# Side-chain changes in an antibody Fv modelled against ferrous iron transport protein A

The starting design is an antibody Fv that sits across the strands and loops of bacterial ferrous iron transport protein A. Every structure here is a computed model, and every binding outcome is a prediction from such models, not a measurement.

Target sequence: MAESCKLSEVPVGRTCKVKELKVKELLKQRILDLGMVPNTEVYVLRRSPWGDPTAYLIRDTCIALRKEEGDKIIVTMN

Starting design: VH: QVQLQESGPGLVAPSQSLSITCTVSGFSLTDVIINWVRQPPGKGLEWLGMIFELGITVYNSALKSRLSISKDNSKSQVFLKMNSLHTDDTARYYCARILTLGMDYWGQGTTLTVSS VL: DIVLTQSPASLSASVGETVTITCRASGNVDIYLAWYQQKQGKSPQLLVYSVSNLADGVPSRFSGSGSGTQYSLKINSLQPEDFGSYYCQHTYITPSTFGGGTKLEIK

This is the structural model for those sequences.
Amino acid sequence: MAESCKLSEVPVGRTCKVKELKVKELLKQRILDLGMVPNTEVYVLRRSPWGDPTAYLIRDTCIALRKEEGDKIIVTMN
Amino acid sequence: QVQLQESGPGLVAPSQSLSITCTVSGFSLTDVIINWVRQPPGKGLEWLGMIFELGITVYNSALKSRLSISKDNSKSQVFLKMNSLHTDDTARYYCARILTLGMDYWGQGTTLTVSS
Amino acid sequence: DIVLTQSPASLSASVGETVTITCRASGNVDIYLAWYQQKQGKSPQLLVYSVSNLADGVPSRFSGSGSGTQYSLKINSLQPEDFGSYYCQHTYITPSTFGGGTKLEIK
């Protein structure tokens, strides 16, 4: 049974699928423009040494998100 | 001390391929992102792409069809390959690392001239 | 792609003056904005990362500020060694892009 968690909790080097977006309007539009909709696969590329921003790969695009932002994206682990 | 040094062919004919090696010391390639950046003579900086700690690569979409970035962690080397060279590819090519949020160390760069 | 527009493209100023270089982004780049200095014939050097954090060894006369789509680099009490080109860069979303540069000439 796949458990849901926050995107920010997914370990580096793992993939997950978007389940729900709880982000505010402006960030939500930016995330949707990247194609980060439910069932979209997301790969965790790296986390800054101090747990600072995390880089994510969606298709061919890398984007940096802070923990605050990633906390508002609900995913299911593969 | 942290150092990066690029080495490349210098002069290459159009339609041929470029291979540049970035040799690093003072840190492990498993701990950083390595970026490639170029600068045509008298012009600004253009980001080419990068290779992440775990080996995933991301490229500038304008050049993606012609670029390949790879690395050998055990040899402390990162490689840039570019195919189908044009005279417009004449530039100084840099490798640079990101540990946190900026390119904090750069190589001195190597000049590529694409000319008949 | 996010385009970074620097202004001015070139600037002449005297030693001791304060100058400000601006970087406008076509989309929000949040905290992922850095500034580089490039002296003639040399590699770029990181000045500022995350908008306002000075890199190691950078004099306190440099400062960065901004948010959203508007960012600035300020150089107080300009020194002869500050001559060169300045570039902003974002690393928010790929492709990473640089501003067009600002050439600073000391009178």

Numbering is sequential along each chain. Antibody residues carry their chain name, and all other residues belong to the target. The heavy-chain loops gather around Leu45, Arg46 and Pro49. Light-chain CDR3 runs along the strand from Thr61 to Ala64 and reaches helical Arg30 and Leu34, while light-chain CDR1 faces Pro53 and Arg66. Each design is compared with the parent, the best design up to that point.

## Heavy-chain L54F and L99M, light-chain Y92W

Heavy-chain Leu54 grazes Val12, Gly13 and Tyr43, and heavy-chain Leu99 packs against Pro49 while its backbone hydrogen-bonds to Arg46. Light-chain Tyr92 lies against Arg30 and Ile63 and pairs backbones with Ala64. All told, this variant is predicted to bind more weakly.

The tryptophan adds packing and a hydrogen bond at Ala64, but the methionine loses Pro49 and the phenylalanine only brushes Leu45. The contacts do not single out a cause.

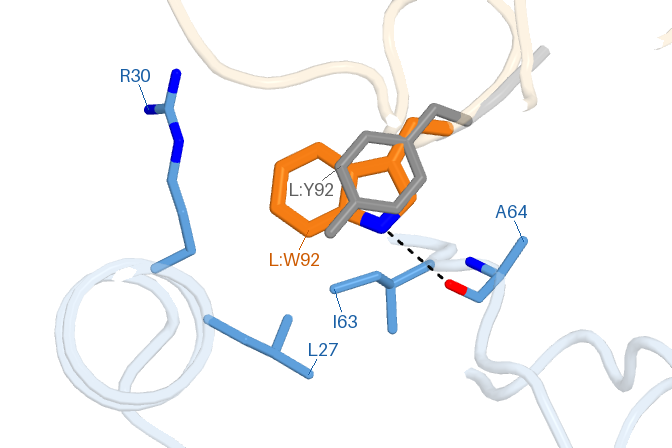
Light-chain Y92W near Arg30, Ile63 and Ala64, with the old side chain gray, the new one orange and target residues blue. Throughout, dashed lines are the polar contacts of just the one model drawn; the description keeps to bonds found in a majority of the models.

## Heavy-chain D31Q and E53W, light-chain Y32W

Heavy-chain Asp31 skims Arg46, heavy-chain Glu53 forms a salt bridge with it, and light-chain Tyr32 rests on Pro53 and Ala64. The predicted affinity falls far behind the parent's.

No reliable pose emerges. Tryptophan cannot replace the acid's charge pairing, and a larger ring may crowd Pro53.

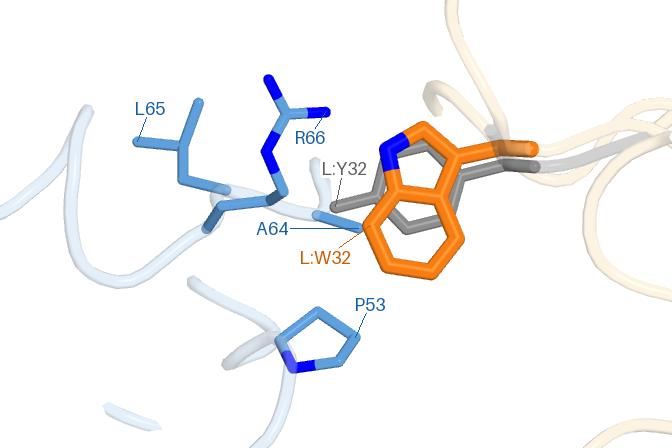
Light-chain Y32W, overlaid on the parent's pose, near Pro53, Ala64 and Arg66.

## Heavy-chain L101A, light-chain I93W and T94S

Heavy-chain Leu101 contacts Pro53, and light-chain Ile93 fits against Leu34, Thr61 and Ile63. Light-chain Thr94 packs on Cys62, pairs backbones with it and makes a further hydrogen bond to its main chain. The modelled variant appears to be a weaker binder.

Alanine makes no steady contact, tryptophan trades Thr61 for Arg30, and serine loses the further hydrogen bond. Packing at heavy-chain Leu99 and light-chain Tyr92 also thins, suggesting a generally looser fit.

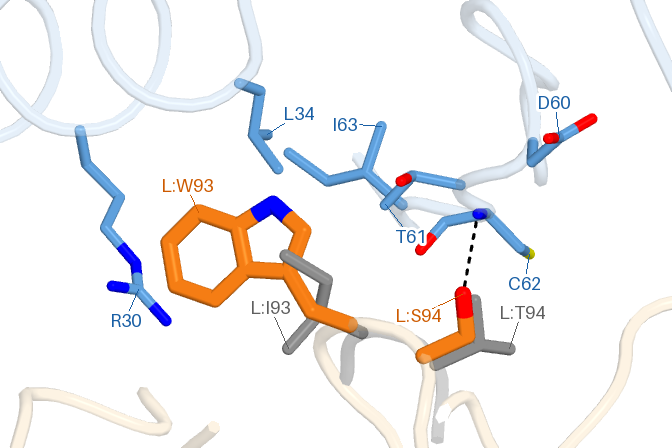
Light-chain I93W and T94S near Leu34, Thr61, Cys62 and Ile63.

## Heavy-chain F52L and L54Y, light-chain T94N

Heavy-chain Phe52 covers Leu45 and Arg46, heavy-chain Leu54 sits loosely by Gly13, and light-chain Thr94 bonds to Cys62. Overall, the variant is expected to bind much more weakly.

Its placement on the target is uncertain. Leucine offers less flat surface than phenylalanine, and asparagine may not reproduce threonine's compact bonding geometry.

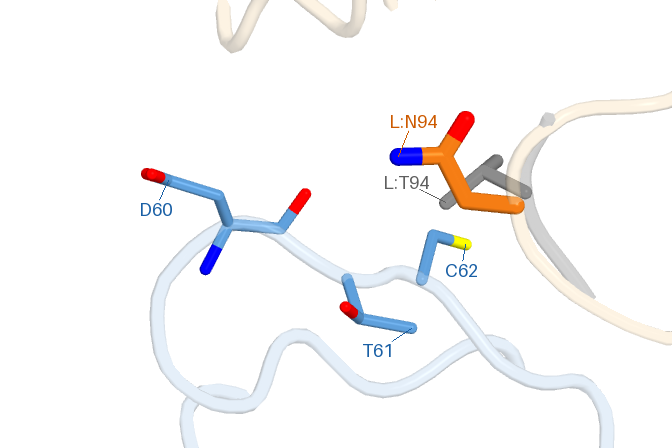
Light-chain T94N, overlaid on the parent's pose, beside Asp60, Thr61 and Cys62.

## Heavy-chain I33V and L54R

Heavy-chain Ile33 packs against Arg46, while heavy-chain Leu54 makes only glancing contact with Val12, Gly13 and Tyr43. The computed affinity comes out ahead, and this design becomes the parent, carrying both changes forward.

Valine retains the Arg46 contact, and arginine settles against Gly13. A long, flexible side chain may reach this surface more easily, although neither change is tested alone.

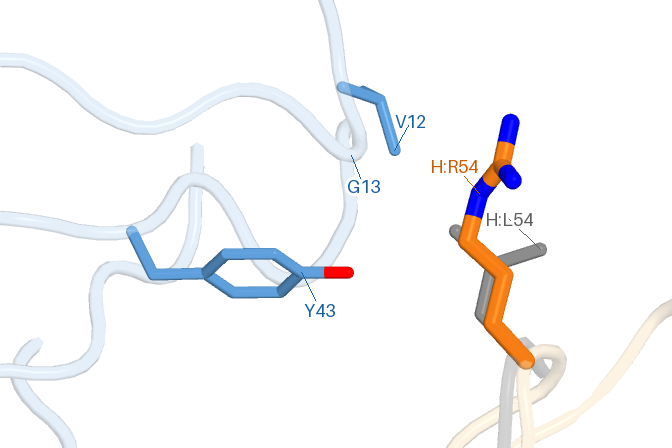
Heavy-chain L54R near Val12, Gly13 and Tyr43.

## Heavy-chain T100G, light-chain Y92L

Heavy-chain Thr100 touches Pro49, and light-chain Tyr92 spans Arg30 and Ile63. In the modelled complex, this variant seems a weaker binder.

Glycine exchanges Pro49 packing for a backbone hydrogen bond to Arg46, and heavy-chain Leu101 reaches Trp50. Light-chain Tyr32 also bonds to the Arg66 backbone. However, the new leucine keeps only the backbone pairing with Ala64, and heavy-chain Met50 leaves Cys62. The lost packing may outweigh the gains.

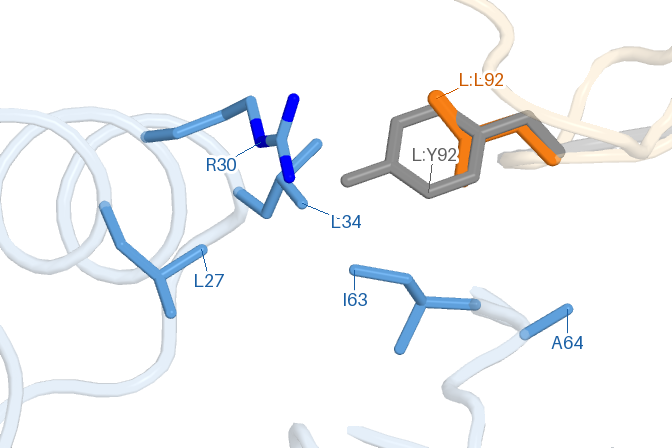
Light-chain Y92L near Arg30, Ile63 and Ala64.

## Heavy-chain D31G, light-chain T94R

Heavy-chain Asp31 lies at the edge of Arg46, whereas light-chain Thr94 is held closely against Cys62. Taken together, the changes are predicted to weaken binding greatly.

The model finds no convincing pose. A long, charged arginine plausibly disrupts the strand pairing, though glycine could also loosen its own loop.

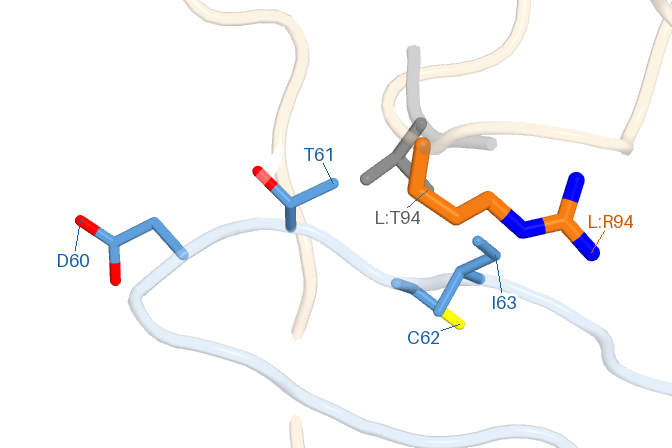
Light-chain T94R near Asp60, Cys62 and Ile63.

## Heavy-chain E53W, light-chain T94V

Heavy-chain Glu53 pairs its charge with Arg46, and light-chain Thr94 hydrogen-bonds to Cys62. Set against the parent, the predicted affinity lags far behind.

The pose is unresolved. Valine keeps threonine's shape but lacks its hydroxyl, and tryptophan removes the negative charge, so either polar loss could be responsible.

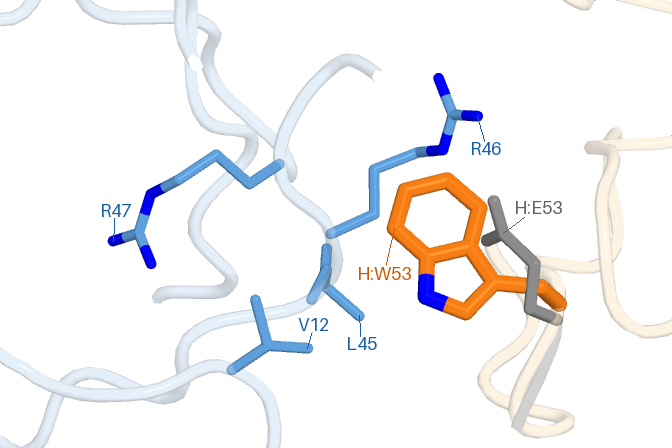
Heavy-chain E53W, overlaid on the parent's pose, near Leu45, Arg46 and Arg47.

## Heavy-chain F52H, light-chain N28S and Y92K

Heavy-chain Phe52 lies over Leu45 and Arg46. Light-chain Asn28 and Tyr92 both meet Arg30, and the tyrosine also touches Ile63. As modelled, the variant looks a far weaker binder.

No dependable arrangement is found. Lysine would bring positive charge near Arg30, and histidine is a more polar partner for Leu45, both potentially unfavorable.

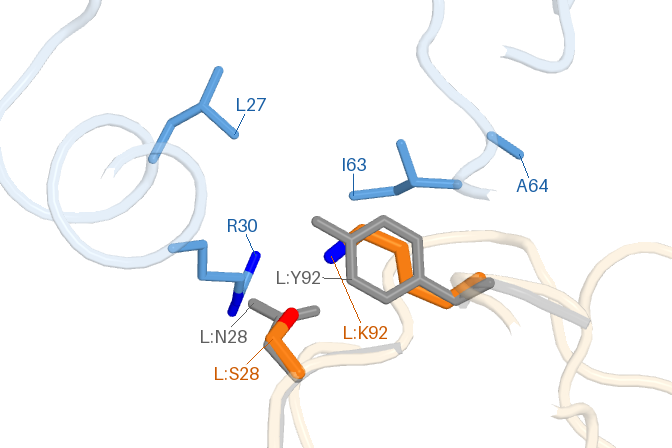
Light-chain Y92K and N28S, overlaid on the parent's pose, near Leu27, Arg30 and Ile63.

## Heavy-chain D31R and L99F, light-chain T91F

Heavy-chain Asp31 brushes Arg46, heavy-chain Leu99 engages Arg46 and Pro49, and light-chain Thr91 grazes Ala64. On balance, the variant is predicted to bind more weakly.

The new residues make much the same contacts, and heavy-chain Thr100 gains Trp50, so the contacts leave the decline unexplained. Reversing a charge near Arg46 may contribute.

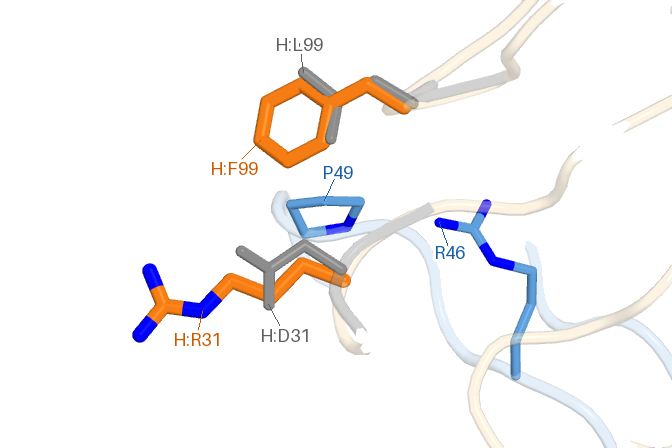
Heavy-chain L99F and D31R near Arg46 and Pro49.

## Light-chain D30W, Y32A and T94F

Light-chain Asp30 forms a salt bridge with Arg66, close to the like-charged Glu69. Light-chain Tyr32 covers Pro53 and Ala64, and light-chain Thr94 holds Cys62. The expected affinity trails the parent's by a wide margin.

The complex cannot be placed with confidence. A charge, a packing ring and a hydroxyl disappear together, and any of these losses may matter.

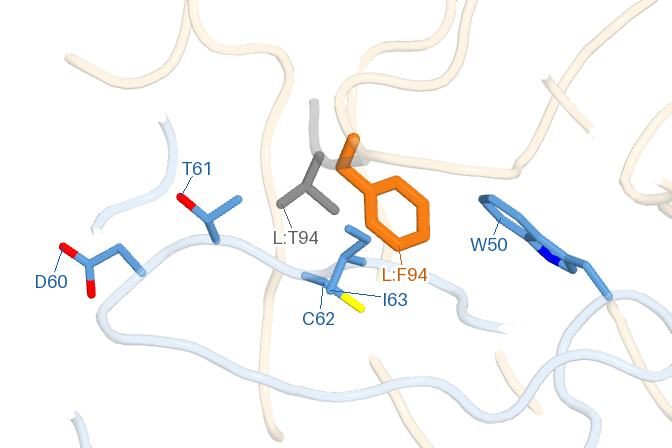
Light-chain T94F near Trp50, Thr61 and Cys62.

## Light-chain I31L, Y32W and T94I

Light-chain Ile31 leans on Arg66, light-chain Tyr32 on Pro53 and Ala64, and light-chain Thr94 on Cys62. The modelled variant is seemingly a much weaker binder.

Its pose remains in doubt. Isoleucine preserves threonine's branching without the hydroxyl, while tryptophan may be too broad for the space beside Pro53.

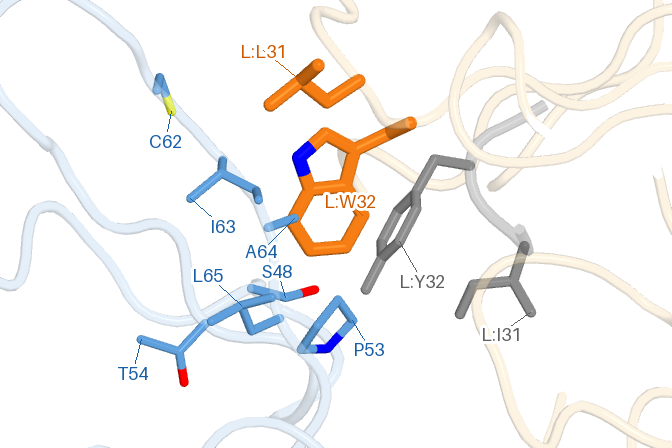
Light-chain Y32W and I31L near Pro53, Ala64 and Leu65.

## Heavy-chain I56Y, light-chain I93L

Heavy-chain Ile56 contacts Tyr43 and Leu45, and light-chain Ile93 nestles among Leu34, Thr61 and Ile63. All told, binding is predicted to be much weaker.

Leucine retains only Ile63. Tyrosine keeps Leu45 but leaves Tyr43 for Leu57 and Cys62. Heavy-chain Phe52 gains Cys62 as heavy-chain Met50 and Val58 lose it, and the salt bridge from heavy-chain Lys64 to Asp60 breaks. The larger ring may displace its neighbors while the leucine underfills its site.

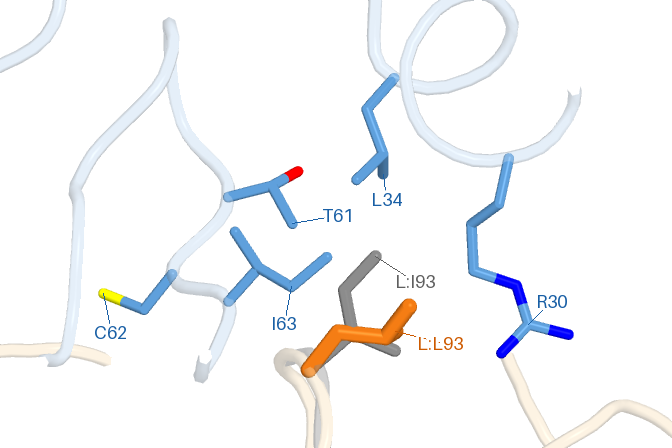
Light-chain I93L near Leu34, Thr61 and Ile63.

## Heavy-chain R54Y, light-chain D30T and T91D

Heavy-chain Arg54 rests on Gly13, light-chain Asp30 pairs with Arg66, and light-chain Thr91 skims Ala64. The computed affinity comes out far behind.

Tyrosine shifts to Val12, threonine makes no lasting contact, and the new aspartate still only skims Ala64. Heavy-chain Ile98 gains a backbone bond to Arg46, while heavy-chain Leu99 leaves Pro49. Losing the salt bridge and placing an acid by nonpolar Ala64 are plausible costs.

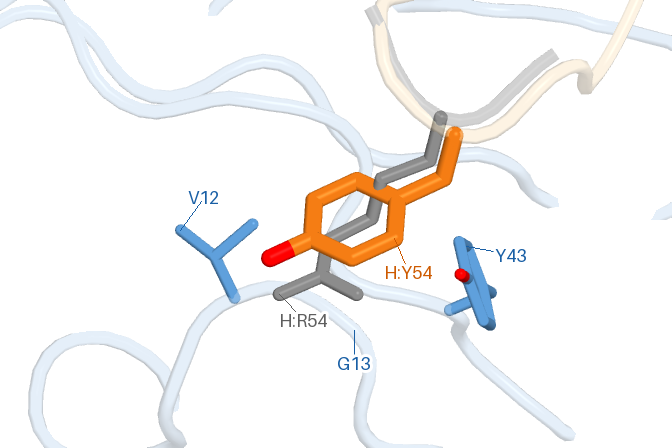
Heavy-chain R54Y near Val12, Gly13 and Tyr43.

## Light-chain I31F and Y92I

Light-chain Ile31 packs against Arg66, and light-chain Tyr92 against Arg30 and Ile63. Modelled with the target, this variant appears a weaker binder.

Phenylalanine keeps Arg66, and light-chain Tyr32 bonds to that residue's backbone, but heavy-chain Arg54 leaves Gly13. The new isoleucine, like leucine earlier, retains only the backbone pairing with Ala64, suggesting that these aliphatic side chains lack tyrosine's reach.

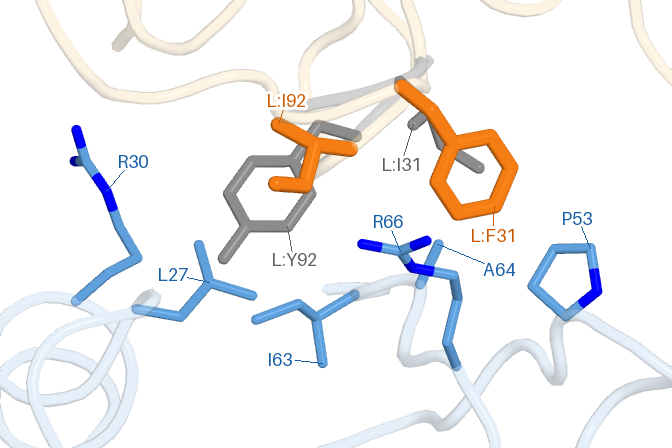
Light-chain Y92I and I31F near Arg30, Ile63, Ala64 and Arg66.

## Heavy-chain R54N and I98T, light-chain I93Y

Heavy-chain Arg54 meets Gly13, heavy-chain Ile98 grazes Arg46, and light-chain Ile93 contacts Leu34, Thr61 and Ile63. Overall, the variant is expected to bind more weakly.

Asparagine exchanges Gly13 for a hydrogen bond to Tyr43, and threonine remains marginal. Tyrosine, like tryptophan earlier, gains Arg30 but loses Thr61, so isoleucine's compact shape may suit this site better.

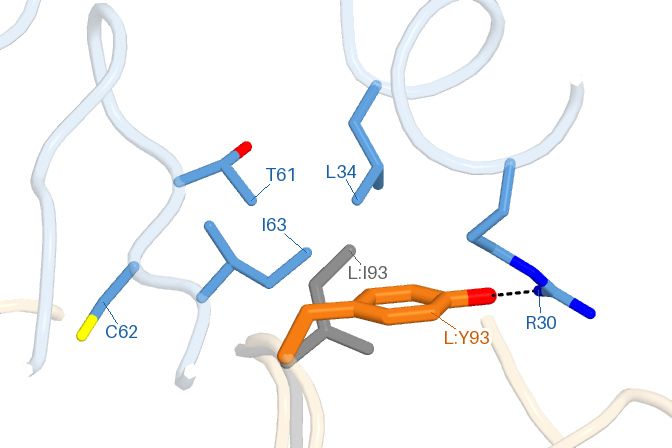
Light-chain I93Y near Arg30, Leu34, Thr61 and Ile63.

## Heavy-chain I56V and T100G, light-chain Y32F

Heavy-chain Ile56 lies on Tyr43 and Leu45, heavy-chain Thr100 on Pro49, and light-chain Tyr32 on Pro53 and Ala64. The predicted affinity comes out ahead of the parent's, and all three changes are kept.

Valine preserves both contacts, while phenylalanine extends its packing to Leu65 and light-chain Asp30 packs onto Arg66. Glycine again bonds to Arg46 through its backbone, and heavy-chain Leu101 gains Trp50 as Pro49 packing is lost. Glycine may let the loop settle, and dropping the tyrosine hydroxyl may ease a nonpolar fit. T100G also appears in a design predicted to be weaker, so the credit belongs to the combination.

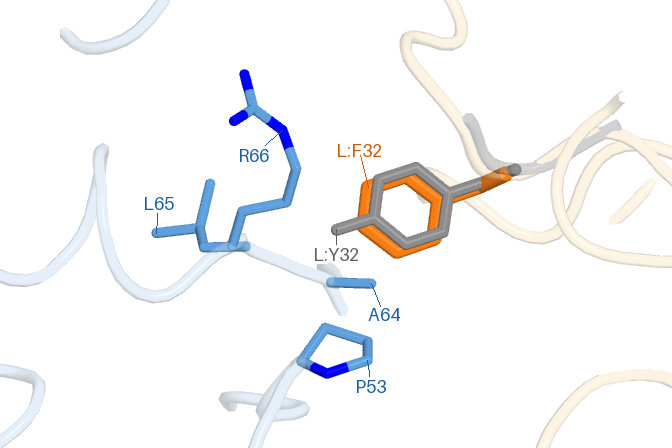
Light-chain Y32F near Pro53, Ala64, Leu65 and Arg66.

## The resulting design

The best design combines heavy-chain I33V, L54R, I56V and T100G with light-chain Y32F. It has a confidently modelled interface and is predicted to bind far more strongly than the starting design.

Sequence: VH: QVQLQESGPGLVAPSQSLSITCTVSGFSLTDVVINWVRQPPGKGLEWLGMIFERGVTVYNSALKSRLSISKDNSKSQVFLKMNSLHTDDTARYYCARILGLGMDYWGQGTTLTVSS VL: DIVLTQSPASLSASVGETVTITCRASGNVDIFLAWYQQKQGKSPQLLVYSVSNLADGVPSRFSGSGSGTQYSLKINSLQPEDFGSYYCQHTYITPSTFGGGTKLEIK

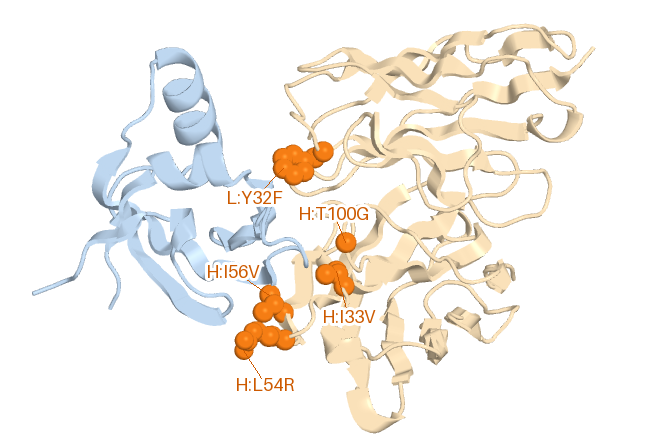
The whole complex, with the target pale blue, the Fv pale orange and side chains that differ from the start as orange spheres.

## What the predictions favor

Along the Thr61 to Ala64 strand, the predictions favor backbone pairing supported by light-chain Tyr92, Ile93 and Thr94: an aromatic ring over Ile63, a compact branched side chain against Leu34 and Thr61, and a small hydroxyl-bearing one at Cys62. Every design that replaces any of these is predicted to be weaker, although each carries other changes too.

Around Arg46, they favor the ring of heavy-chain Phe52, the acid of heavy-chain Glu53, a small heavy-chain Val33 and backbone bonds from heavy-chain Leu99 and Gly100. The best design also pairs light-chain Asp30 with Arg66 and heavy-chain Lys64 with Asp60. Its remaining packing uses moderate nonpolar side chains, with light-chain Phe32 by Pro53 and Leu65, heavy-chain Leu101 by Trp50, and heavy-chain Val56 by Tyr43 and Leu45, plus a flexible heavy-chain Arg54 at Gly13.

The predictions argue against removing those acids, adding positive charge beside the target's arginines, or placing larger rings at light-chain positions 32, 93 and 94 or heavy-chain positions 54 and 56.